Scientist: The target is the pilus assembly protein PilZ from Methylobacterium: MLDRRHTGRRDLFRIGELHLPGTSYPLGCLVLDASETGALIEVGFSDVIPDQFRLTVTADALDRRCEVVRRKKRTLGVTFLA

The starting binder is an antibody Fv with a heavy and a light chain: VH: EVQLVESGGGLVQPGGSLRLSCAASGFIFRNSITHWVRQAPGKGLEWVASIKVRDGDTSYADSVKGRFTISADTSKNTAYLQMNSLRAEDTAVYYCARSPYLDFLSGLGPDYWGQGTLVTVSS VL: DIQMTQSPSSLSASVGDRVTITCRASQSIDDDLAWYQQKPGKAPKLLIYSASYLKSGVPSRFSGSRSGTDFTLTISSLQPEDFATYYCQQSYSEPLTFGQGTKVEIK

Folding the sequences together gives this model.
Amino acid sequence: MLDRRHTGRRDLFRIGELHLPGTSYPLGCLVLDASETGALIEVGFSDVIPDQFRLTVTADALDRRCEVVRRKKRTLGVTFLA
Amino acid sequence: EVQLVESGGGLVQPGGSLRLSCAASGFIFRNSITHWVRQAPGKGLEWVASIKVRDGDTSYADSVKGRFTISADTSKNTAYLQMNSLRAEDTAVYYCARSPYLDFLSGLGPDYWGQGTLVTVSS
Amino acid sequence: DIQMTQSPSSLSASVGDRVTITCRASQSIDDDLAWYQQKPGKAPKLLIYSASYLKSGVPSRFSGSRSGTDFTLTISSLQPEDFATYYCQQSYSEPLTFGQGTKVEIK
Repeated sequence: MLDRRHTGRRDLFRIGELHLPGTSYPLGCLVLDASETGALIEVGFSDVIPDQFRLTVTADALDRRCEVVRRKKRTLGVTFLA
Repeated sequence: EVQLVESGGGLVQPGGSLRLSCAASGFIFRNSITHWVRQAPGKGLEWVASIKVRDGDTSYADSVKGRFTISADTSKNTAYLQMNSLRAEDTAVYYCARSPYLDFLSGLGPDYWGQGTLVTVSS
Repeated sequence: DIQMTQSPSSLSASVGDRVTITCRASQSIDDDLAWYQQKPGKAPKLLIYSASYLKSGVPSRFSGSRSGTDFTLTISSLQPEDFATYYCQQSYSEPLTFGQGTKVEIK
């Protein structure tokens, strides 16, 4: 059965938090899409996001180290490291 | 750390065959694209073939279509390039390289490379 | 097929010089462009991805920029270890294509 993302599937988003090296509090993000291997997230326009960080999504119990593999405006594609 | 190790290069006569291997470690192989890129002596880089490891979807440069076959074995974390009907112009160092693969993104290019294996096609 | 026209093919420069290498795509490729450094006998090493972002561990003297289909790699102050050949590469569509390379040599 094909996995279809058509009008019958609600666009789901989750609020996530980025935990950056050397900072004490997380940055908010919007998780636009996700899979077992990575995520597509949207960050604040003025946020400076390094290539590696930890992403948490409390609603999904997600807590993964990430590496940025694509950047486009405020949207980051990340792959999970472990 | 991400590692890619090519093997199987050597000297072969025109019309001959050779199989290259690319052993991968340090990342989730199934969630990647493996590329073969070659470089003739003193020349630039030329893309040869790619495979999306998860689903086996392949693509080839026109110069090798019908002669080369890229494949992957997830149980061995290894990609292969079967080269048939070799010609002198196939002489090159062959690199394997990785791109991350995400269902919801396109345009991800090679980020990690092996050290290459030399293929010499000479009579 | 998308052609990547890279210039110059070679250049000579001194340590401390600002070096600029350009690459033009034959059609729009969005930001799906990478820059690689290659030293003799070694594999290419990724410097810049998504046209303008530094790969982790790459010195900040390297930068990339885009204007339409024109892409630029800049080395703000050339160091001895930067003498190498540089390639641009588009990953927007197959076939993946590289520029022909720019050899940066010591003057």

Where do they meet?

Colleague: Mostly on the target's strands, around Asp33 to Leu40 and Glu67 to Lys72, plus Asp51 in a loop. Heavy CDR-H3 reaches both stretches, while the light chain lies along the second and meets Asp51. Numbering runs sequentially along each chain, without an antibody scheme. All the structures and binding outcomes here are computed, and none has been measured.

Scientist: With light Glu94Leu, in CDR-L3, would you call the mutant a stronger or weaker binder?

Colleague: Neither; it is predicted to be comparable to the start. Neither side chain keeps hold of the target, so losing the charge probably matters little. The start remains our working design.

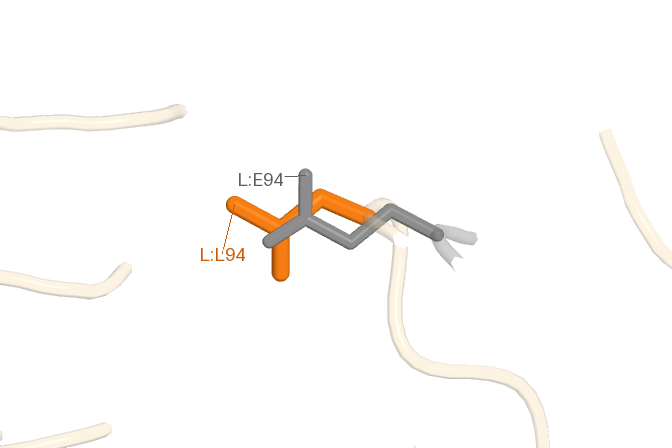
Light Glu94Leu is shown with the old side chain gray and the new one orange; target residues, blue in close-ups, are too distant to appear here. In every panel, a dashed line is a polar contact in that particular model; the text follows the consensus of the predictions, so the two can differ.

Scientist: Would heavy Leu102Trp in CDR-H3, together with light Tyr53Asp in CDR-L2, lose grip on the target?

Colleague: Yes, its predicted grip loosens greatly. Heavy Leu102 rests against target Thr37 and Gly38, and light Tyr53 against target Arg71, but the mutant cannot be placed reliably. Tryptophan may be too bulky, or the tyrosine ring may be missed; the two effects can't be separated.

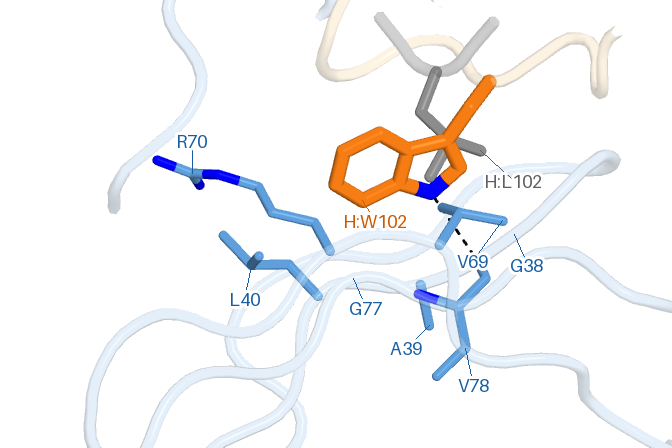
Heavy Leu102Trp is shown among target residues including Gly38, Leu40, Val69 and Val78.

Scientist: Following heavy Ser106Glu, in CDR-H3, how does the binder compare with the working design?

Colleague: It is expected to bind comparably. Serine only grazes target Arg70, and glutamate does no more, despite its opposite charge. Light Tyr49 picks up target Val68, with no evident benefit, so serine stays.

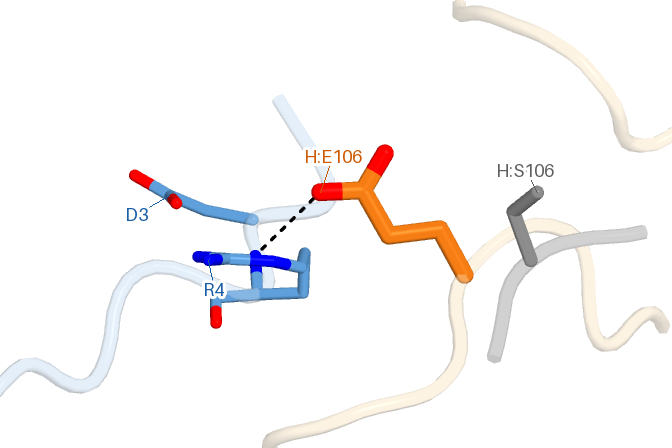
Heavy Ser106Glu is shown with target Asp3 and Arg4.

Scientist: Would you keep heavy Phe104Thr, also in CDR-H3, or drop it?

Colleague: Drop it; predicted binding suffers. The phenylalanine ring spreads over target Asp33, Ala34, Ser35, Gly38, Ala39 and Leu40. Small residues like several of these can let a flat ring settle close to the backbone. Threonine probably cannot cover that patch, though the mutant's position on the target is uncertain.

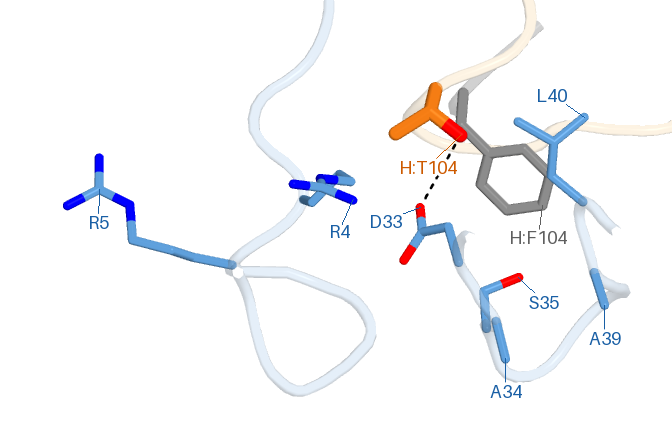
Heavy Phe104Thr is shown with target residues including Asp33, Ala34, Ser35 and Leu40.

Scientist: Would heavy Phe104Asp bind less well than the working design?

Colleague: Yes, far less well in the prediction, and no dependable bound arrangement emerges. Aspartate removes the same ring and could also put a negative charge near target Asp33, which may be why it fares worse than threonine.

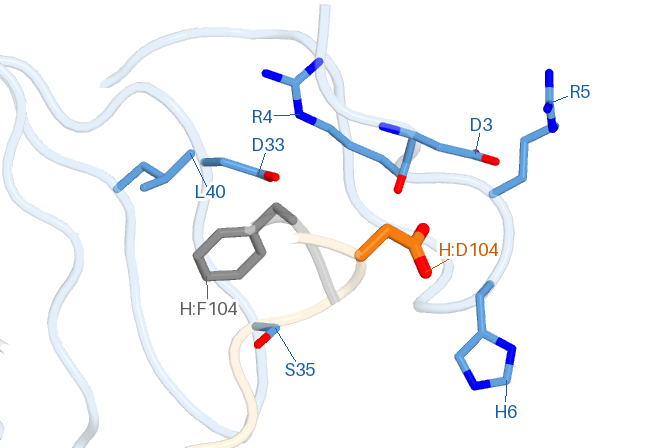
Heavy Phe104Asp is shown with target residues including Arg5, Asp33, Ser35 and Leu40.

Scientist: Is light Asp30Thr, in CDR-L1, an improvement?

Colleague: No, its computed binding is on par. The aspartate's salt bridges to target Arg70 and Lys72 disappear, and threonine makes no lasting contact. Meanwhile heavy Arg30 pairs with target Glu36, and heavy Leu102 reaches target Val78. These gains may compensate, or the original bridges may be worth little. The working design is still the start.

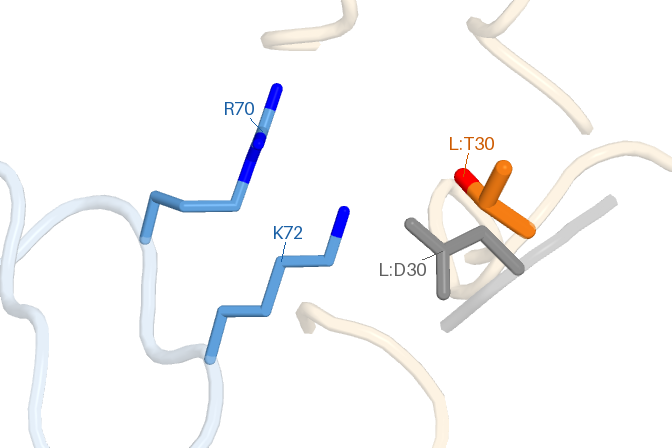
Light Asp30Thr is shown with target Arg70 and Lys72.

Scientist: Would heavy Arg54Lys in CDR-H2, combined with heavy Leu102Tyr, make a stronger or weaker binder?

Colleague: Much weaker, by prediction, with no trustworthy placement. Heavy Arg54 only brushes target Thr37, and lysine preserves its charge. That makes me suspect the large ring replacing leucine beside target Thr37 and Gly38, but neither substitution is examined alone.

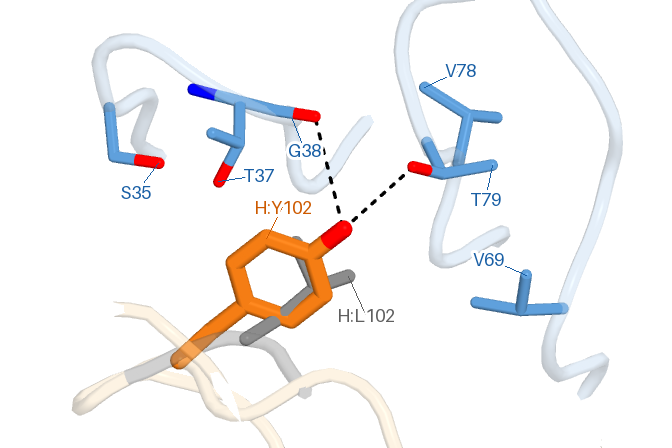
Heavy Leu102Tyr is shown with target residues including Thr37, Gly38, Val69 and Thr79.

Scientist: Would heavy Asn31Thr in CDR-H1, together with heavy Phe104Thr, loosen the grip?

Colleague: Yes, the modelled grip loosens sharply. Heavy Asn31 normally leans on target Thr37, next to the phenylalanine's patch. The pair fares worse than heavy Phe104Thr alone, suggesting an added cost from replacing asparagine once the ring is gone. The structure is too uncertain to say why.

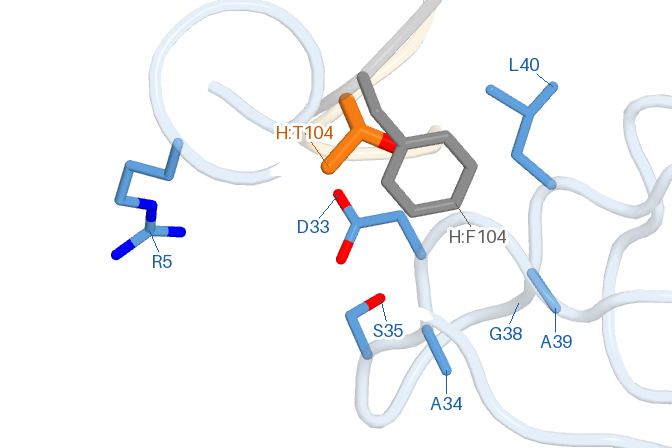
Heavy Phe104Thr is shown with target residues including Asp33, Ser35, Gly38 and Leu40.

Scientist: After heavy Pro100Ala, in CDR-H3, how does binding compare?

Colleague: It is predicted to bind better, and this becomes the working design. Proline touches target Val69, whereas alanine touches both Val69 and Thr79. Heavy Leu102 also gains target Gly77 and Val78, and light Tyr49 gains target Val68. Removing proline's constraining ring plausibly lets the loop settle more snugly against the strands.

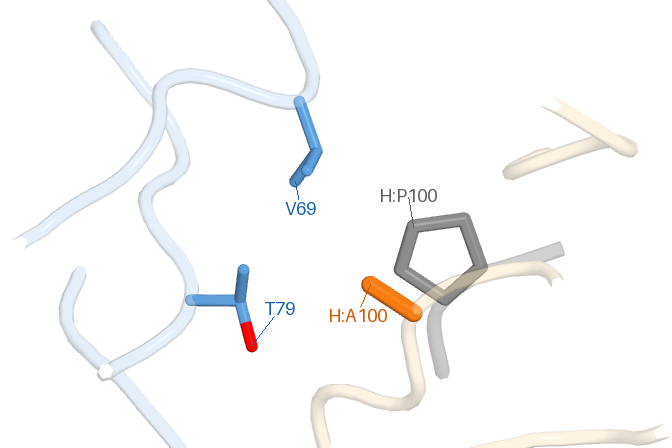
Heavy Pro100Ala is shown with target Val69 and Thr79.

Scientist: And heavy Leu102Val: keep it or drop it?

Colleague: Keep it; predicted binding improves. Valine retains target Thr37 and Gly38 and trades Gly77 and Val78 for Thr79. Its neighbour, heavy Asp103, gains hydrogen bonds to target Ser35 and Thr37. In exchange, heavy Tyr101 loses its backbone hydrogen bond to target Thr37, and heavy Leu105 leaves target Leu40 and Arg70. The shorter side chain seems to reseat the loop favorably. The working design now carries heavy Ala100 and Val102.

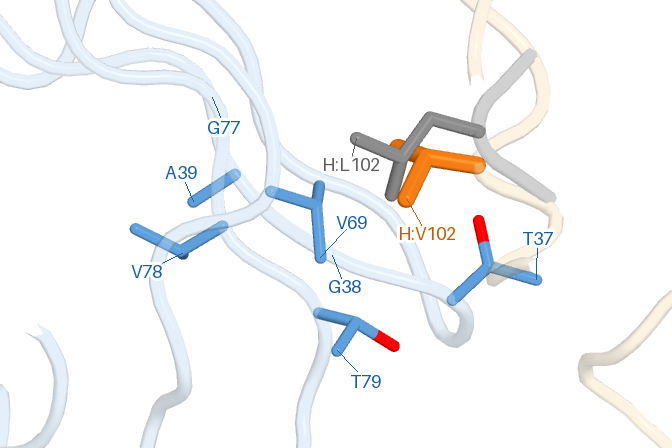
Heavy Leu102Val is shown with target residues including Thr37, Gly38, Val78 and Thr79.

Scientist: Would heavy Leu108Met, further along CDR-H3, bind less well than that?

Colleague: No, about as well, as modelled. Both side chains lie against target Val69 and Arg70, so one medium-sized hydrophobic residue apparently serves like the other. Leucine stays.

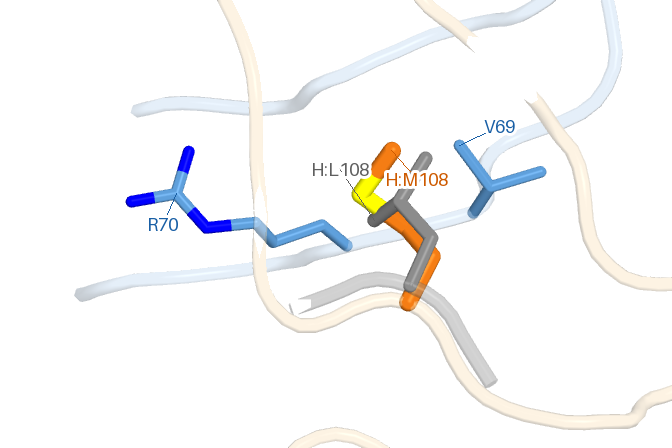
Heavy Leu108Met is shown with target Val69 and Arg70.

Scientist: Does heavy Ser106His improve on the working design?

Colleague: No, it is predicted to be on par. In this background, heavy Ser106 makes a backbone hydrogen bond to target Arg70. Histidine merely skims that arginine, and heavy Phe104 loses touch with target Ser35. Neither loss appears costly, but the substitution isn't carried forward.

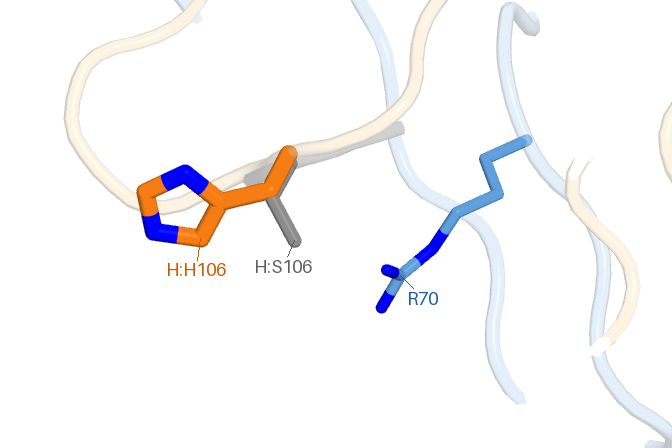
Heavy Ser106His is shown with target Arg70.

Scientist: Would you call heavy Phe104Ala a stronger or weaker binder?

Colleague: Weaker, according to the prediction. Of the whole patch under the ring, alanine keeps only a faint contact with target Asp33. Heavy Val102 also loses target Thr37, and new packing between heavy Asp103 and target Ser35 apparently cannot make up the difference. The ring seems to matter in the reseated loop too.

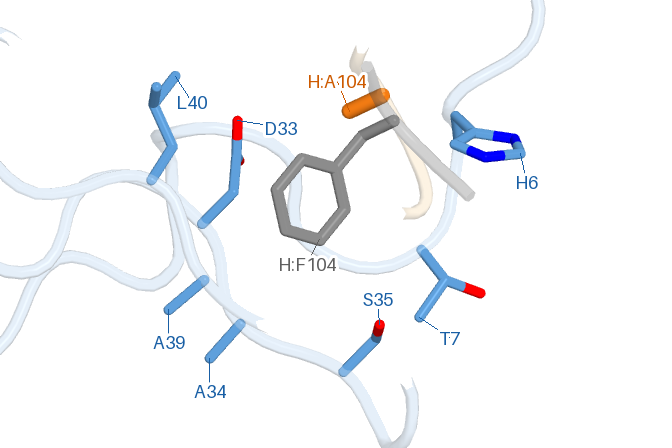
Heavy Phe104Ala is shown with target residues including Asp33, Ala34, Ser35 and Leu40.

Scientist: Would light Lys55Arg, in CDR-L2, lose grip on the target?

Colleague: No, its expected grip stays about the same. Lysine forms a salt bridge with target Glu67, while arginine only just reaches target Glu67 and Asp51. Light Ser56 gains hydrogen bonds to Asp51, perhaps balancing the loss. The working design is unchanged.

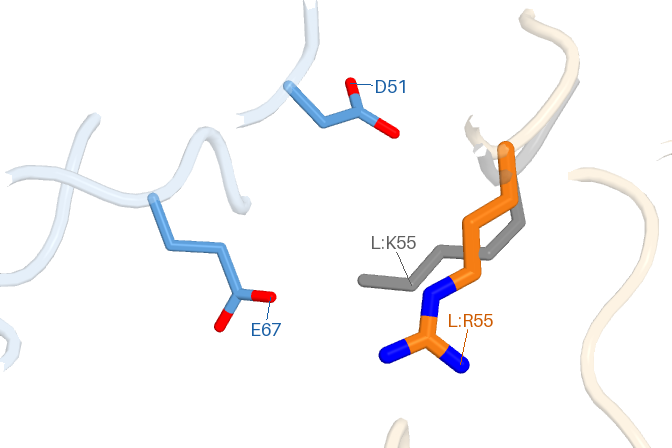
Light Lys55Arg is shown with target Asp51 and Glu67.

Scientist: How does heavy Ser106Glu compare now that heavy Ala100 and Val102 are in place?

Colleague: Its computed binding is again comparable. The backbone hydrogen bond to target Arg70 gives way to a glancing contact, with no salt bridge, and heavy Phe104 slips off target Ser35. An opposite charge nearby doesn't guarantee a pairing. Serine remains.

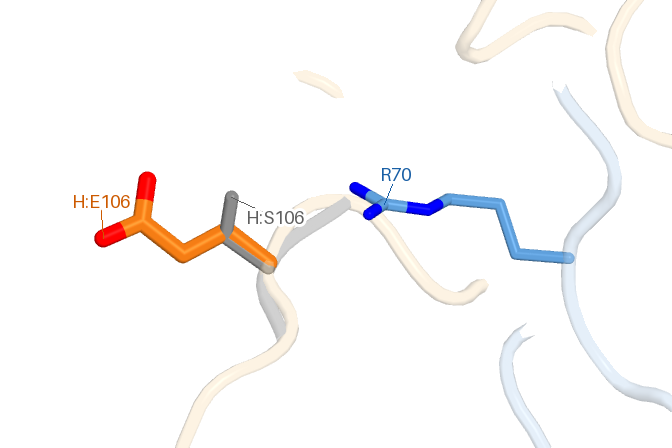
Heavy Ser106Glu is shown with target Arg70.

Scientist: Would you keep or drop heavy Ser106Thr?

Colleague: Either way; predicted binding hardly shifts, so the working design retains serine. Threonine preserves the backbone hydrogen bond to target Arg70, although heavy Phe104 again loses target Ser35. Since mutants with and without that bond fare alike, it probably contributes little.

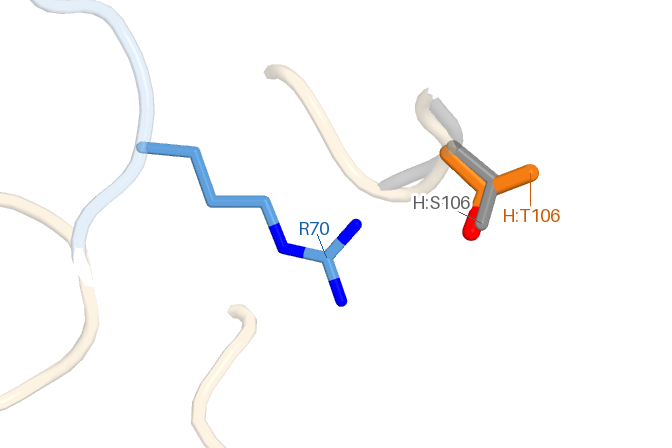
Heavy Ser106Thr is shown with target Arg70.

Scientist: Would heavy Asp111Asn in CDR-H3, together with light Lys55Arg, bind less well?

Colleague: No, it is predicted to bind better, and both substitutions join the working design. Heavy Asp111 sits close to target Glu67, acid beside acid, whereas neutral asparagine hydrogen-bonds to it. Light Arg55 gives up lysine's bridge to Glu67 and only grazes target Asp51, to which light Ser56 gains hydrogen bonds. Heavy Tyr112 also lets go of target Glu67. Because light Lys55Arg alone changes little, relief of repulsion is the likelier explanation, though the two substitutions may cooperate.

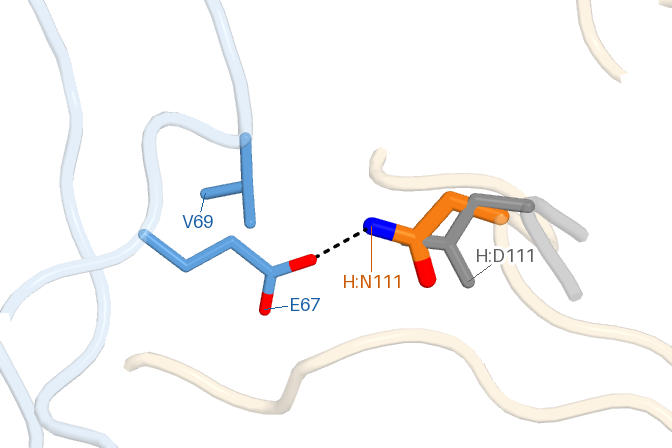
Heavy Asp111Asn is shown with target Glu67 and Val69.

Scientist: Is heavy Ala100Phe, with light Tyr49Val in the framework, an improvement?

Colleague: No, it's a large step backward in predicted binding. Light Tyr49 hydrogen-bonds to target Asp51 and Arg71 and lies along Val68 to Arg71; valine holds none of this. Heavy Phe100 adds target Glu67 and Leu81 to alanine's contacts, and light Arg55 gains bridges to target Asp51 and Glu67 and a bond to Val68's backbone. However, heavy Arg98 and Asn111 lose target Glu67, and heavy Val102 loses target Thr37. The missing tyrosine, crowding by phenylalanine, or both could be responsible.

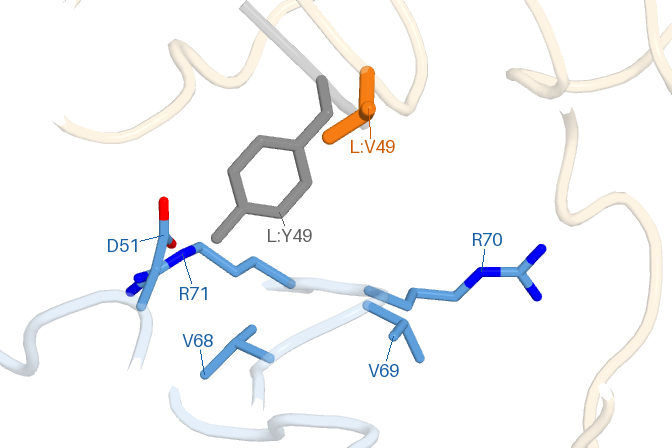
Light Tyr49Val is shown with target Asp51, Val68, Val69, Arg70 and Arg71.

Scientist: Which design comes out best overall?

Colleague: The one with heavy Pro100Ala, Leu102Val and Asp111Asn, plus light Lys55Arg. It is predicted to bind far better than the start, and its interface is modelled with confidence: VH: EVQLVESGGGLVQPGGSLRLSCAASGFIFRNSITHWVRQAPGKGLEWVASIKVRDGDTSYADSVKGRFTISADTSKNTAYLQMNSLRAEDTAVYYCARSAYVDFLSGLGPNYWGQGTLVTVSS VL: DIQMTQSPSSLSASVGDRVTITCRASQSIDDDLAWYQQKPGKAPKLLIYSASYLRSGVPSRFSGSRSGTDFTLTISSLQPEDFATYYCQQSYSEPLTFGQGTKVEIK

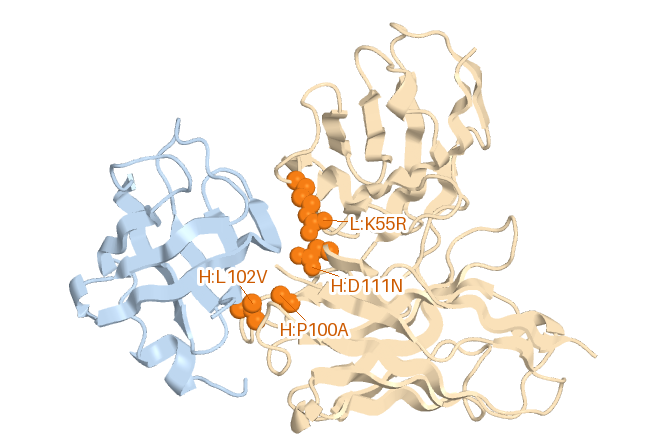
The whole final complex is shown with the target pale blue, the binder pale orange and side chains that differ from the start as orange spheres.

Scientist: So what does this target want from a binder?

Colleague: The predictions favor an aromatic ring, heavy Phe104, over the target patch between Asp33 and Leu40, supported by compact side chains: alanine at heavy 100 against target Val69 and Thr79, and valine at heavy 102 against target Thr37, Gly38 and Thr79. In that arrangement heavy Asp103 hydrogen-bonds to target Ser35 and Thr37, and either leucine or methionine at heavy 108 covers target Val69 and Arg70. Beside target Glu67, they favor a neutral hydrogen-bonding residue at heavy 111, seen together with light Arg55. Light Tyr49 and Tyr53, both against target Arg71, look worth preserving, although each is replaced only in a double mutant.

They argue against small or acidic residues at heavy 104 and, less certainly because other substitutions come along, against large rings at heavy 100 or 102. The substitutions at heavy 106, light 30 and light 94 leave predicted binding about where it is.